The target was a probable redox protein of the C_GCAxxG_C_C family from Bacteroidota, or possibly one domain of it. The site was a mostly helical surface, with a nonpolar patch bordered by charged residues.

Target sequence: MKKDLAVELFSKGFNCSQSVLAVLGPDLGLPQEQCLKVACAFGAGMARQQLTCGAVTGALMALGLKYGKGEHDDDACKLLTYRKTTDFVTAFMAKHQSIVCRDLLHGLDMNSPVGIDEINRLNLFNSSCPRYVADAVDIALCIVEDELMVF

The starting design was an 86-residue minibinder: GDDDDDDEEAEEMFIKKLRKLIRMARIFLEDRDEDEGNSPESNERQLRYLMKLLRRILERYGGHNSAEIAELMIEFAELMIEIASQ

In silico complex, binder last:
């Protein structure tokens, strides 16, 4: 299952965004190497700033590959992409309450000694983050394979 | 297509949407007992979301009653109960 491949990539040291995009993107026309490179900046909520979760940004980039407006598409593609993005975010928040890395790590600051010690004590990088990666892949696949999930 | 083809295609779409709803419910149920724990508030949020999806599916695609649809509805109800009891 693609979610298991994404968790495996994450366990090998790739960030959440790389892990999600690299398993979704190749079937959507972006080779795995390019997926890893383009997603790299989005890890740890954009380079450890703990903003938007990398699993979410990886999934959104995949939705863009599937539905996005390129030069040869009309504005309907942009609107469809916004709807699919809303569907994804709403589903993810229904399960996890937030799409923000800081919130998803229990408000803990990974850049402070106290925060990183607590993250490690609770084992969040090896428990919660793989779950976010797996869920982002599965939610994205559910949305992509269904063509439309109206809210 | 004629009317029979349109009805069969509409029923197939309804079944497809119900299967996707069930898939989403199973995603919500996976790994719920991890560090975040289960809370009545989280369960309620998830249940409201899934019921909203069901309502929209029924409004757009409802109107078919087959044994397969009944089985899918029962399966969804069982998953909702499982989410509520976590």
């Amino acid at each position: 299952m693609k979610k298991d491949l994404a968790v495996e990539l994450f366990s090998k040291g790739f960030n959440c965004s790389q892990s999600v995009l690299a398993v979704l993107g190749p079937d959507l026309g972006l080779p795995q190497e390019q997926c890893l490179k383009v997603a790299c900046a989005f890890g740890a909520g954009m380079a450890r700033q703990q903003l938007t979760c990398g699993a979410v940004t990886g999934a959104l980039m995949a939705l863009g590959l599937k539905y996005g407006k390129g030069e040869h598409d009309d504005d309907a593609c942009k609107l469809l992409t916004y709807r699919k993005t809303t569907d994804f975010v709403t589903a993810f928040m229904a399960k996890h309450q937030s799409i923000v890395c800081r919130d998803l790590l229990h408000g803990l600051d990974m850049n402070s000694p106290v925060g990183i010690d607590e993250i490690n004590r609770l084992n969040l990088f090896n428990s919660s983050c793989p779950r976010y990666v797996a869920d982002a892949v599965d939610i994205a696949l559910c949305i992509v394979e269904d063509e439309l999930m109206v809210f | 297509g004629d009317d029979d083809d349109d009805d069969e295609e509409a029923e197939e779409m309804f079944i497809k949407k119900l299967r996707k709803l069930i898939r989403m419910a199973r995603i919500f149920l996976e790994d719920r007992d991890e560090d975040e724990g289960n809370s009545p508030e989280s369960n309620e949020r998830q249940l409201r979301y899934l019921m909203k999806l069901l309502r929209r599916i029924l409004e757009r695609y409802g109107g078919h009653n087959s044994a397969e649809i009944a089985e899918l509805m029962i399966e969804f109800a069982e998953l909702m109960i499982e989410i509520a009891s976590q």

All structures and binding effects here were predicted from modelled interfaces, not measured.

Initially, the binder's first helix laid M24, I27 and F28 across target residues A91, A94, I139 and C142, while K17 and R23 formed salt bridges with the target's D146 and E145. The second helix added contacts through R45, Q46, Y49 and L53. Each mutant was built on, and compared with, the best design so far, called the working design.

The K17->E + R45->I + Y49->H mutations were predicted to be about neutral for affinity. Binder position 17 lost its salt bridge to target D146, and I45 kept contact with target A94 but lacked arginine's hydrogen bonds to the target backbone. H49 packed much as tyrosine had. The binder shifted, and its R56 paired with target D87, perhaps offsetting the losses.

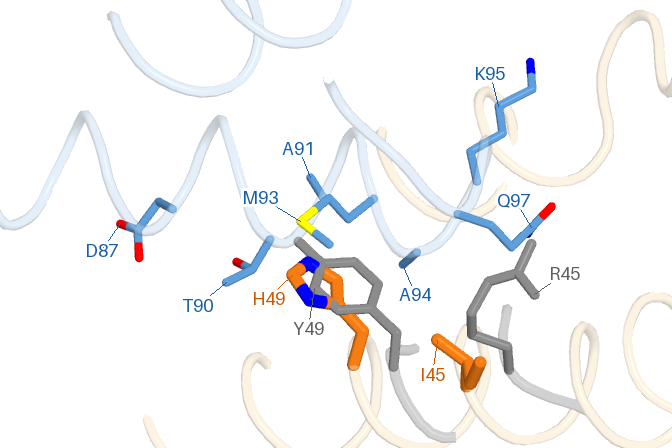
Y49->H and R45->I are shown near target T90, A91 and A94, with old side chains gray, new ones orange and target residues blue. In every panel, a dashed line is a polar contact in that particular model; a bond that most other predictions lack is treated as absent in the text.

Modelling suggested that, upon K52->R, the binder retained its affinity. Neither side chain made lasting contact with the target from this second-helix position, and the working design stayed unchanged.

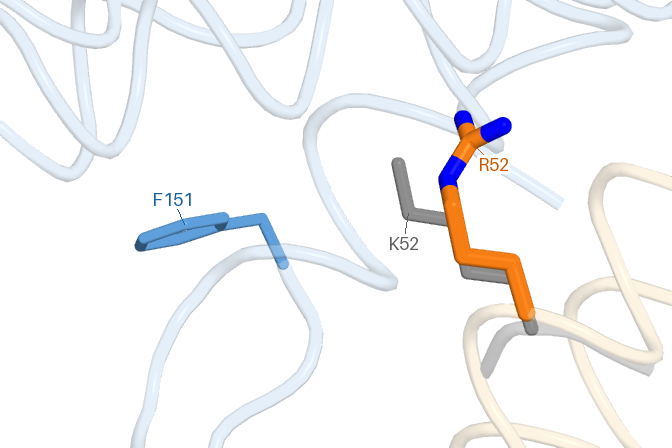
K52->R is shown with target F151.

Once D31->E + E34->N + Q46->V was introduced, the predicted interaction weakened. In the binder's loop, E31 gained a backbone hydrogen bond to target R131, but position 34 lost contact with that arginine. The shorter V46 also gave up glutamine's packing against target K95. Those losses may have outweighed the gain.

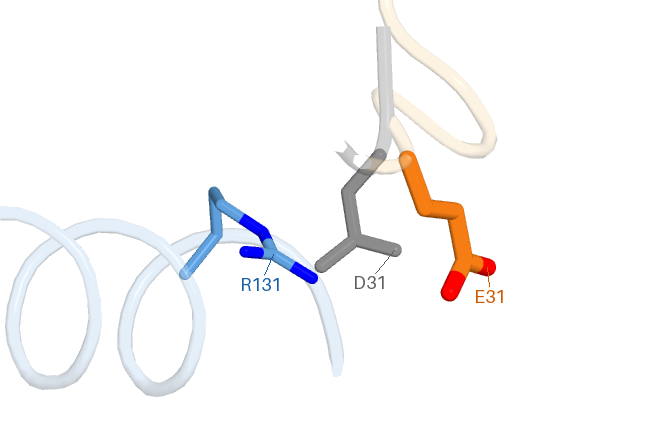
D31->E is shown with target R131.

With K17->E + L53->K + G63->E, the binder was predicted to grip the target better. Position 53 traded leucine's contact with target F151 for a salt bridge to target D87, which also gained a hydrogen bond from binder Y49. Neither E17 nor the loop residue E63 held a steady contact. Lysine meeting an acidic partner is a plausible explanation, though no mutant isolated it. This became the working design.

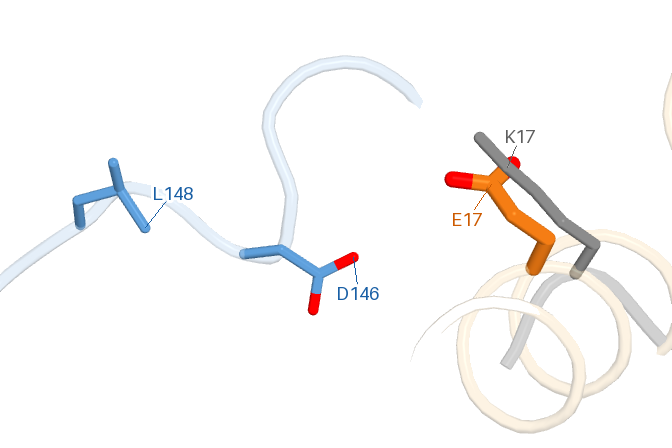
K17->E is shown with target D146 and L148.

As for S42->Q + R45->A + I69->T, predicted binding suffered badly. Binder Q42 gained hydrogen bonds to the target backbone, but A45 lost arginine's contacts with target M93, A94 and Q97. Position 69, in the third helix, stayed off the interface. Since an earlier mutant had tolerated isoleucine at 45, the cost may reflect lost bulk there, or the accompanying loss of contacts by binder F28 and Y49.

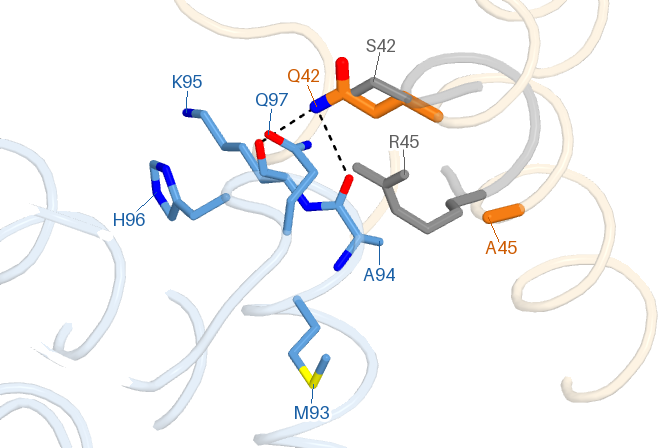
S42->Q and R45->A are shown with target M93 through Q97.

The K16->Y + I27->Y + R45->L mutations sharply reduced predicted affinity. No reliable bound arrangement emerged, so the new contacts are unknown. Binder I27 had rested against target D138 and I139, where a bulkier tyrosine might not fit, but the other mutations could also have contributed.

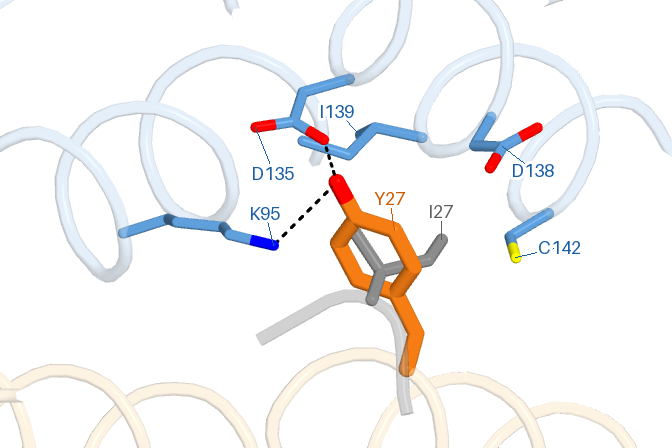
I27->Y is shown with target K95, D138 and I139.

Modelling suggested that, upon K16->L + S42->K + K53->N, the binder lost much of its affinity. It could not be placed with confidence. Binder K16 and S42 had only grazed the target, so suspicion falls on position 53, where a short, neutral asparagine could not preserve the salt bridge to target D87.

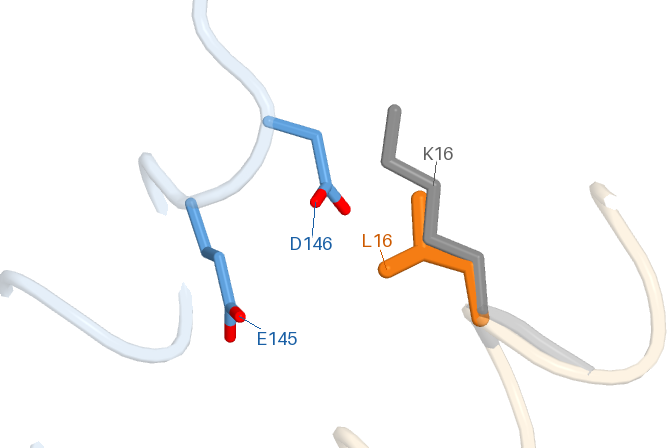
K16->L is overlaid on the working design's pose, near target E145 and D146.

Once S42->R was introduced, the predicted interaction persisted essentially unaltered. Like serine, arginine only brushed target A94 and K95, so its extra length and charge apparently found no use. The mutation was not kept.

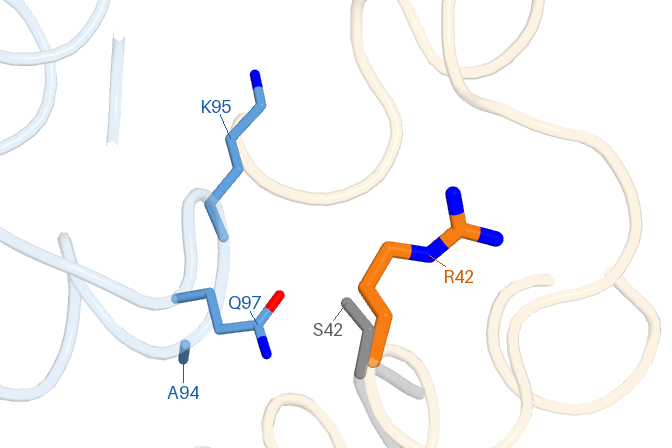
S42->R is shown with target A94, K95 and Q97.

With D31->I + Q46->I + K53->R, the modelled grip was far worse. Binder I46 could not supply glutamine's hydrogen bond to the backbone of target A94, and I31 found no partner. The binder shifted, and target D87 lost both its salt bridge from position 53 and its hydrogen bond from binder Y49. In this combination, keeping a positive charge did not keep the pairing.

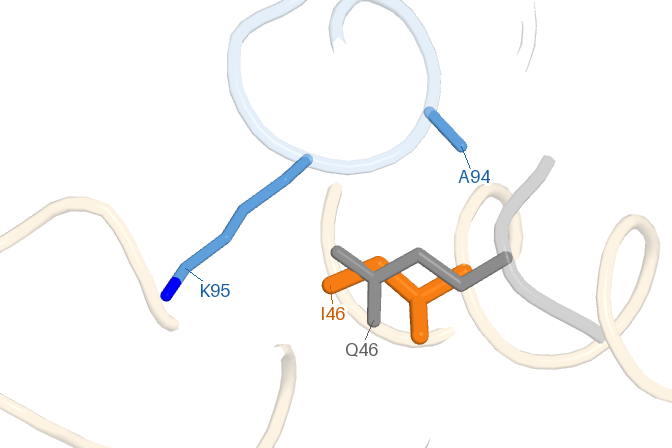
Q46->I is shown with target A94 and K95.

In the case of K20->I, predicted binding improved. Lysine at this first-helix position had leaned on target E145, whereas isoleucine packed against target C142, E145 and D146. Its branched, nonpolar side chain probably suited the edge of the hydrophobic patch. New salt bridges also joined binder K16 to target E147 and binder K53 to target D146, although binder R45 lost some contacts. This mutant became the working design.

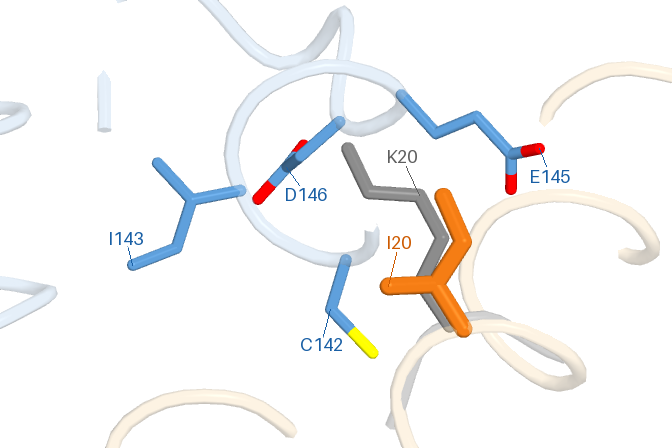
K20->I is shown with target C142, E145 and D146.

The F28->Y + D31->N + R56->Q mutations greatly reduced computed affinity and left no trustworthy pose. Binder F28 had sat against target A91, A94 and K95, where an added hydroxyl might be hard to bury. Binder D31 and R56 had contacted target R131 and F151, respectively, so the blame may be shared.

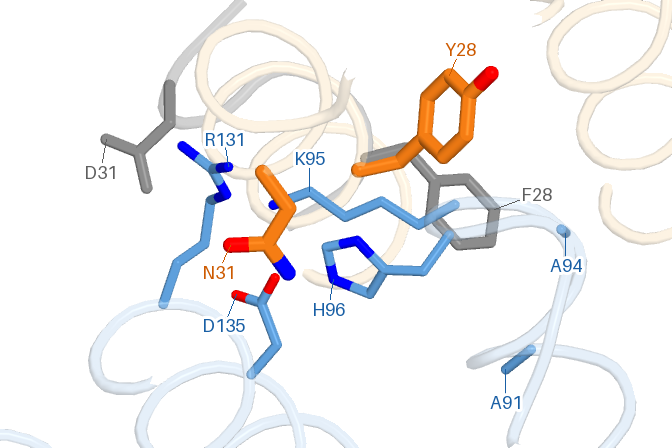
F28->Y and D31->N are overlaid on the working design's pose, near target A91, K95 and R131.

Modelling suggested that, upon F28->W + K53->M + R60->I, the binder lost a great deal of affinity. Its placement became uncertain. Methionine lacked the charge that had paired lysine with target D87 and D146, tryptophan may have been too large at 28, and isoleucine replaced an arginine that had reached target L148.

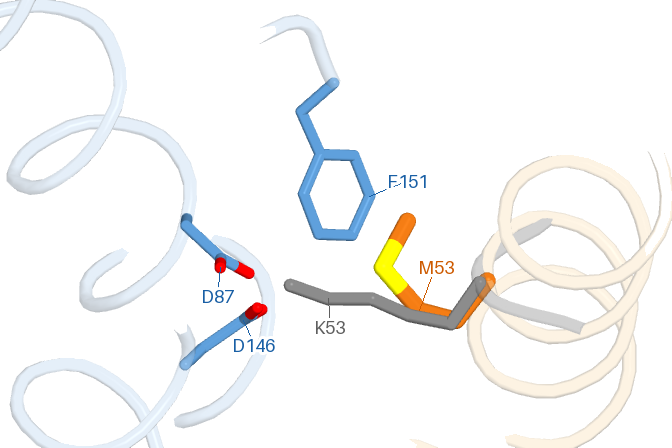
K53->M is overlaid on the working design's pose, near target D87, D146 and F151.

Once F28->I + D31->N + I57->S was introduced, the predicted interaction weakened severely, with no dependable structure to inspect. Isoleucine kept binder position 28 hydrophobic but may have been a poor substitute for a flat ring. Binder I57 had scarcely met the target, though serine there might have destabilized the second helix.

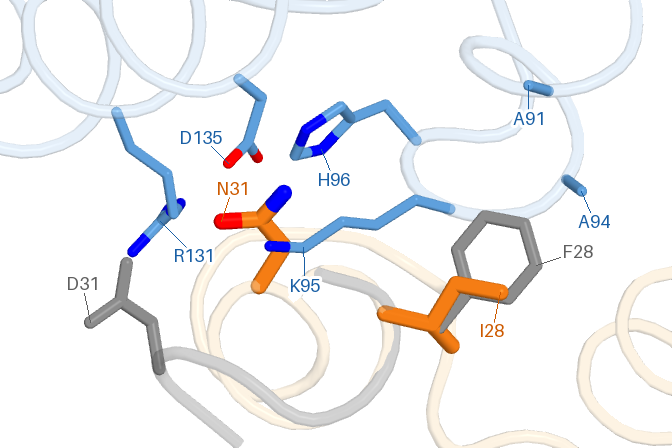
F28->I and D31->N are overlaid on the working design's pose, near target A94, K95 and R131.

With I57->V, the binder was expected to grip about the same. Both nonpolar side chains only skimmed target L148, so trimming one carbon changed little. The working design kept isoleucine.

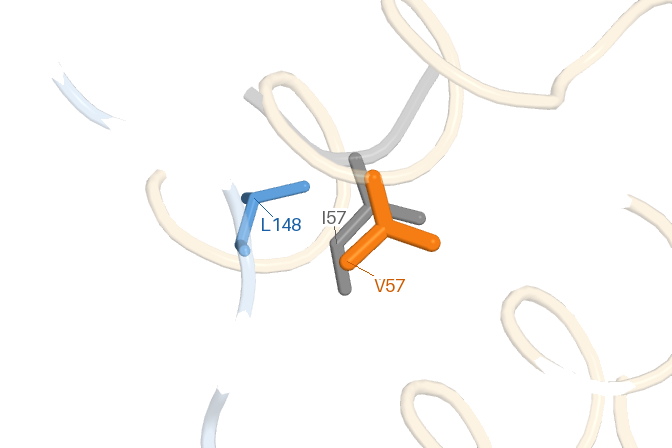
I57->V is shown with target L148.

As for F28->Q, predicted binding suffered greatly, and no convincing complex emerged. This single mutation isolated the importance of binder F28. Its ring had covered target A91, A94 and K95, a surface of methyl groups and a lysine stem that flexible, polar glutamine presumably matched poorly.

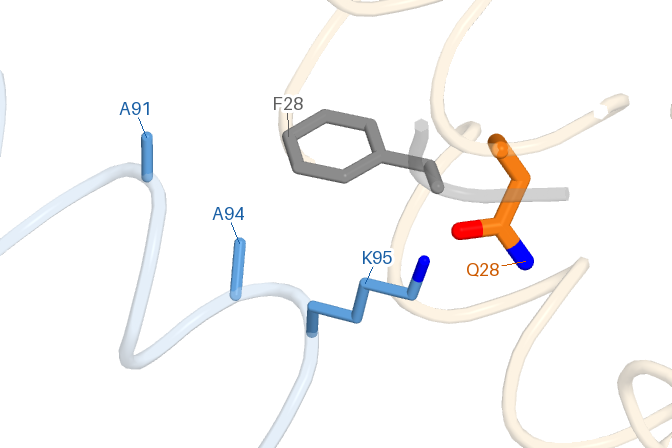
F28->Q is shown with target A91, A94 and K95.

The M24->W + F28->V + D31->V mutations cut predicted affinity steeply and left the pose unresolved. Binder M24 had fitted among target A91, I139 and C142. Tryptophan may have crowded that space while valine underfilled the space left by F28, though neither effect was separated from the loop mutation.

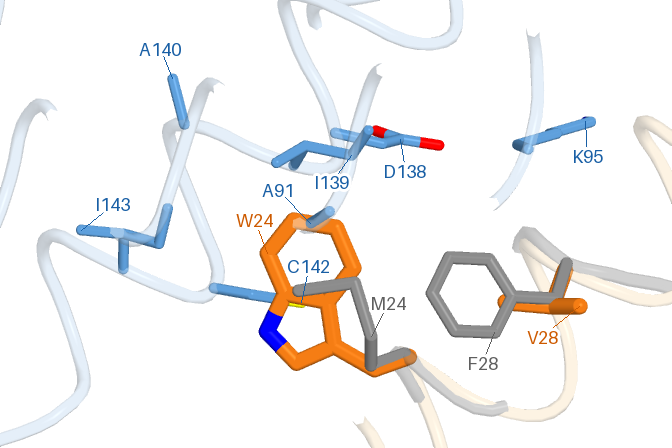
M24->W and F28->V are overlaid on the working design's pose, near target A91, I139 and C142.

Modelling suggested that, upon E17->M + R56->N + Y61->I, affinity fell sharply. Binder E17 had by then been hydrogen bonding to the backbone of target E147 and L148, a role methionine would fill poorly. Binder R56 had rested on target F151, while Y61 had made only glancing contact. Without a reliable pose, the cause remained open.

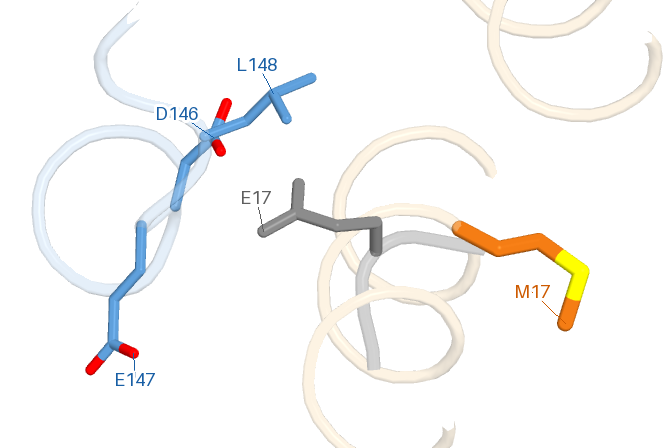
E17->M is overlaid on the working design's pose, near target D146, E147 and L148.

The best design overall carried K17->E + K20->I + L53->K + G63->E. It was predicted to bind far better than the start, with a confidently modelled interface.

Final sequence: GDDDDDDEEAEEMFIKELRILIRMARIFLEDRDEDEGNSPESNERQLRYLMKKLRRILERYGEHNSAEIAELMIEFAELMIEIASQ

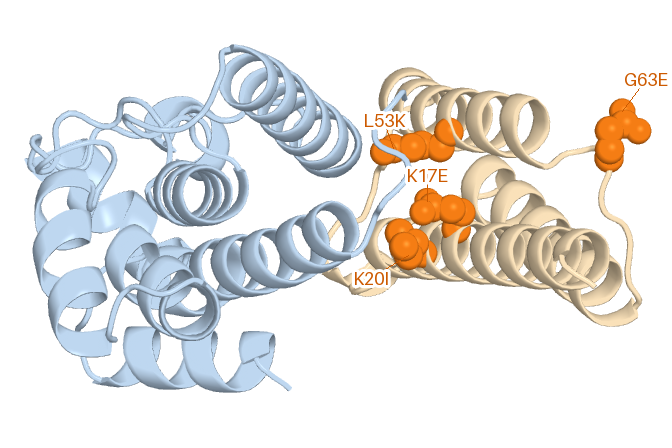
The final complex is shown with the target pale blue, the binder pale orange and side chains that differ from the start as orange spheres.

For this target, the predictions favored a nonpolar face on the binder's first helix, with I20, M24, I27 and F28 covering target A91, A94, I139 and C142. Single mutations gave the clearest evidence, preferring isoleucine over lysine at 20 and phenylalanine over glutamine at 28. Around that core, the favored design matched charges: binder K53 with target D87 and D146, binder K16 and R23 with target E147 and E145, and binder E30 and E34 with target K3 and R131. Binder E17, Q46 and Y49 added hydrogen bonds.

The predictions argued against replacing binder F28 or K53, since every mutant that did so fared far worse, although K53 was never replaced alone. Combinations that enlarged binder M24 or I27, or made Q46 nonpolar, also lost ground, while single mutations at the binder's peripheral positions 42, 52 and 57 offered no predicted gain.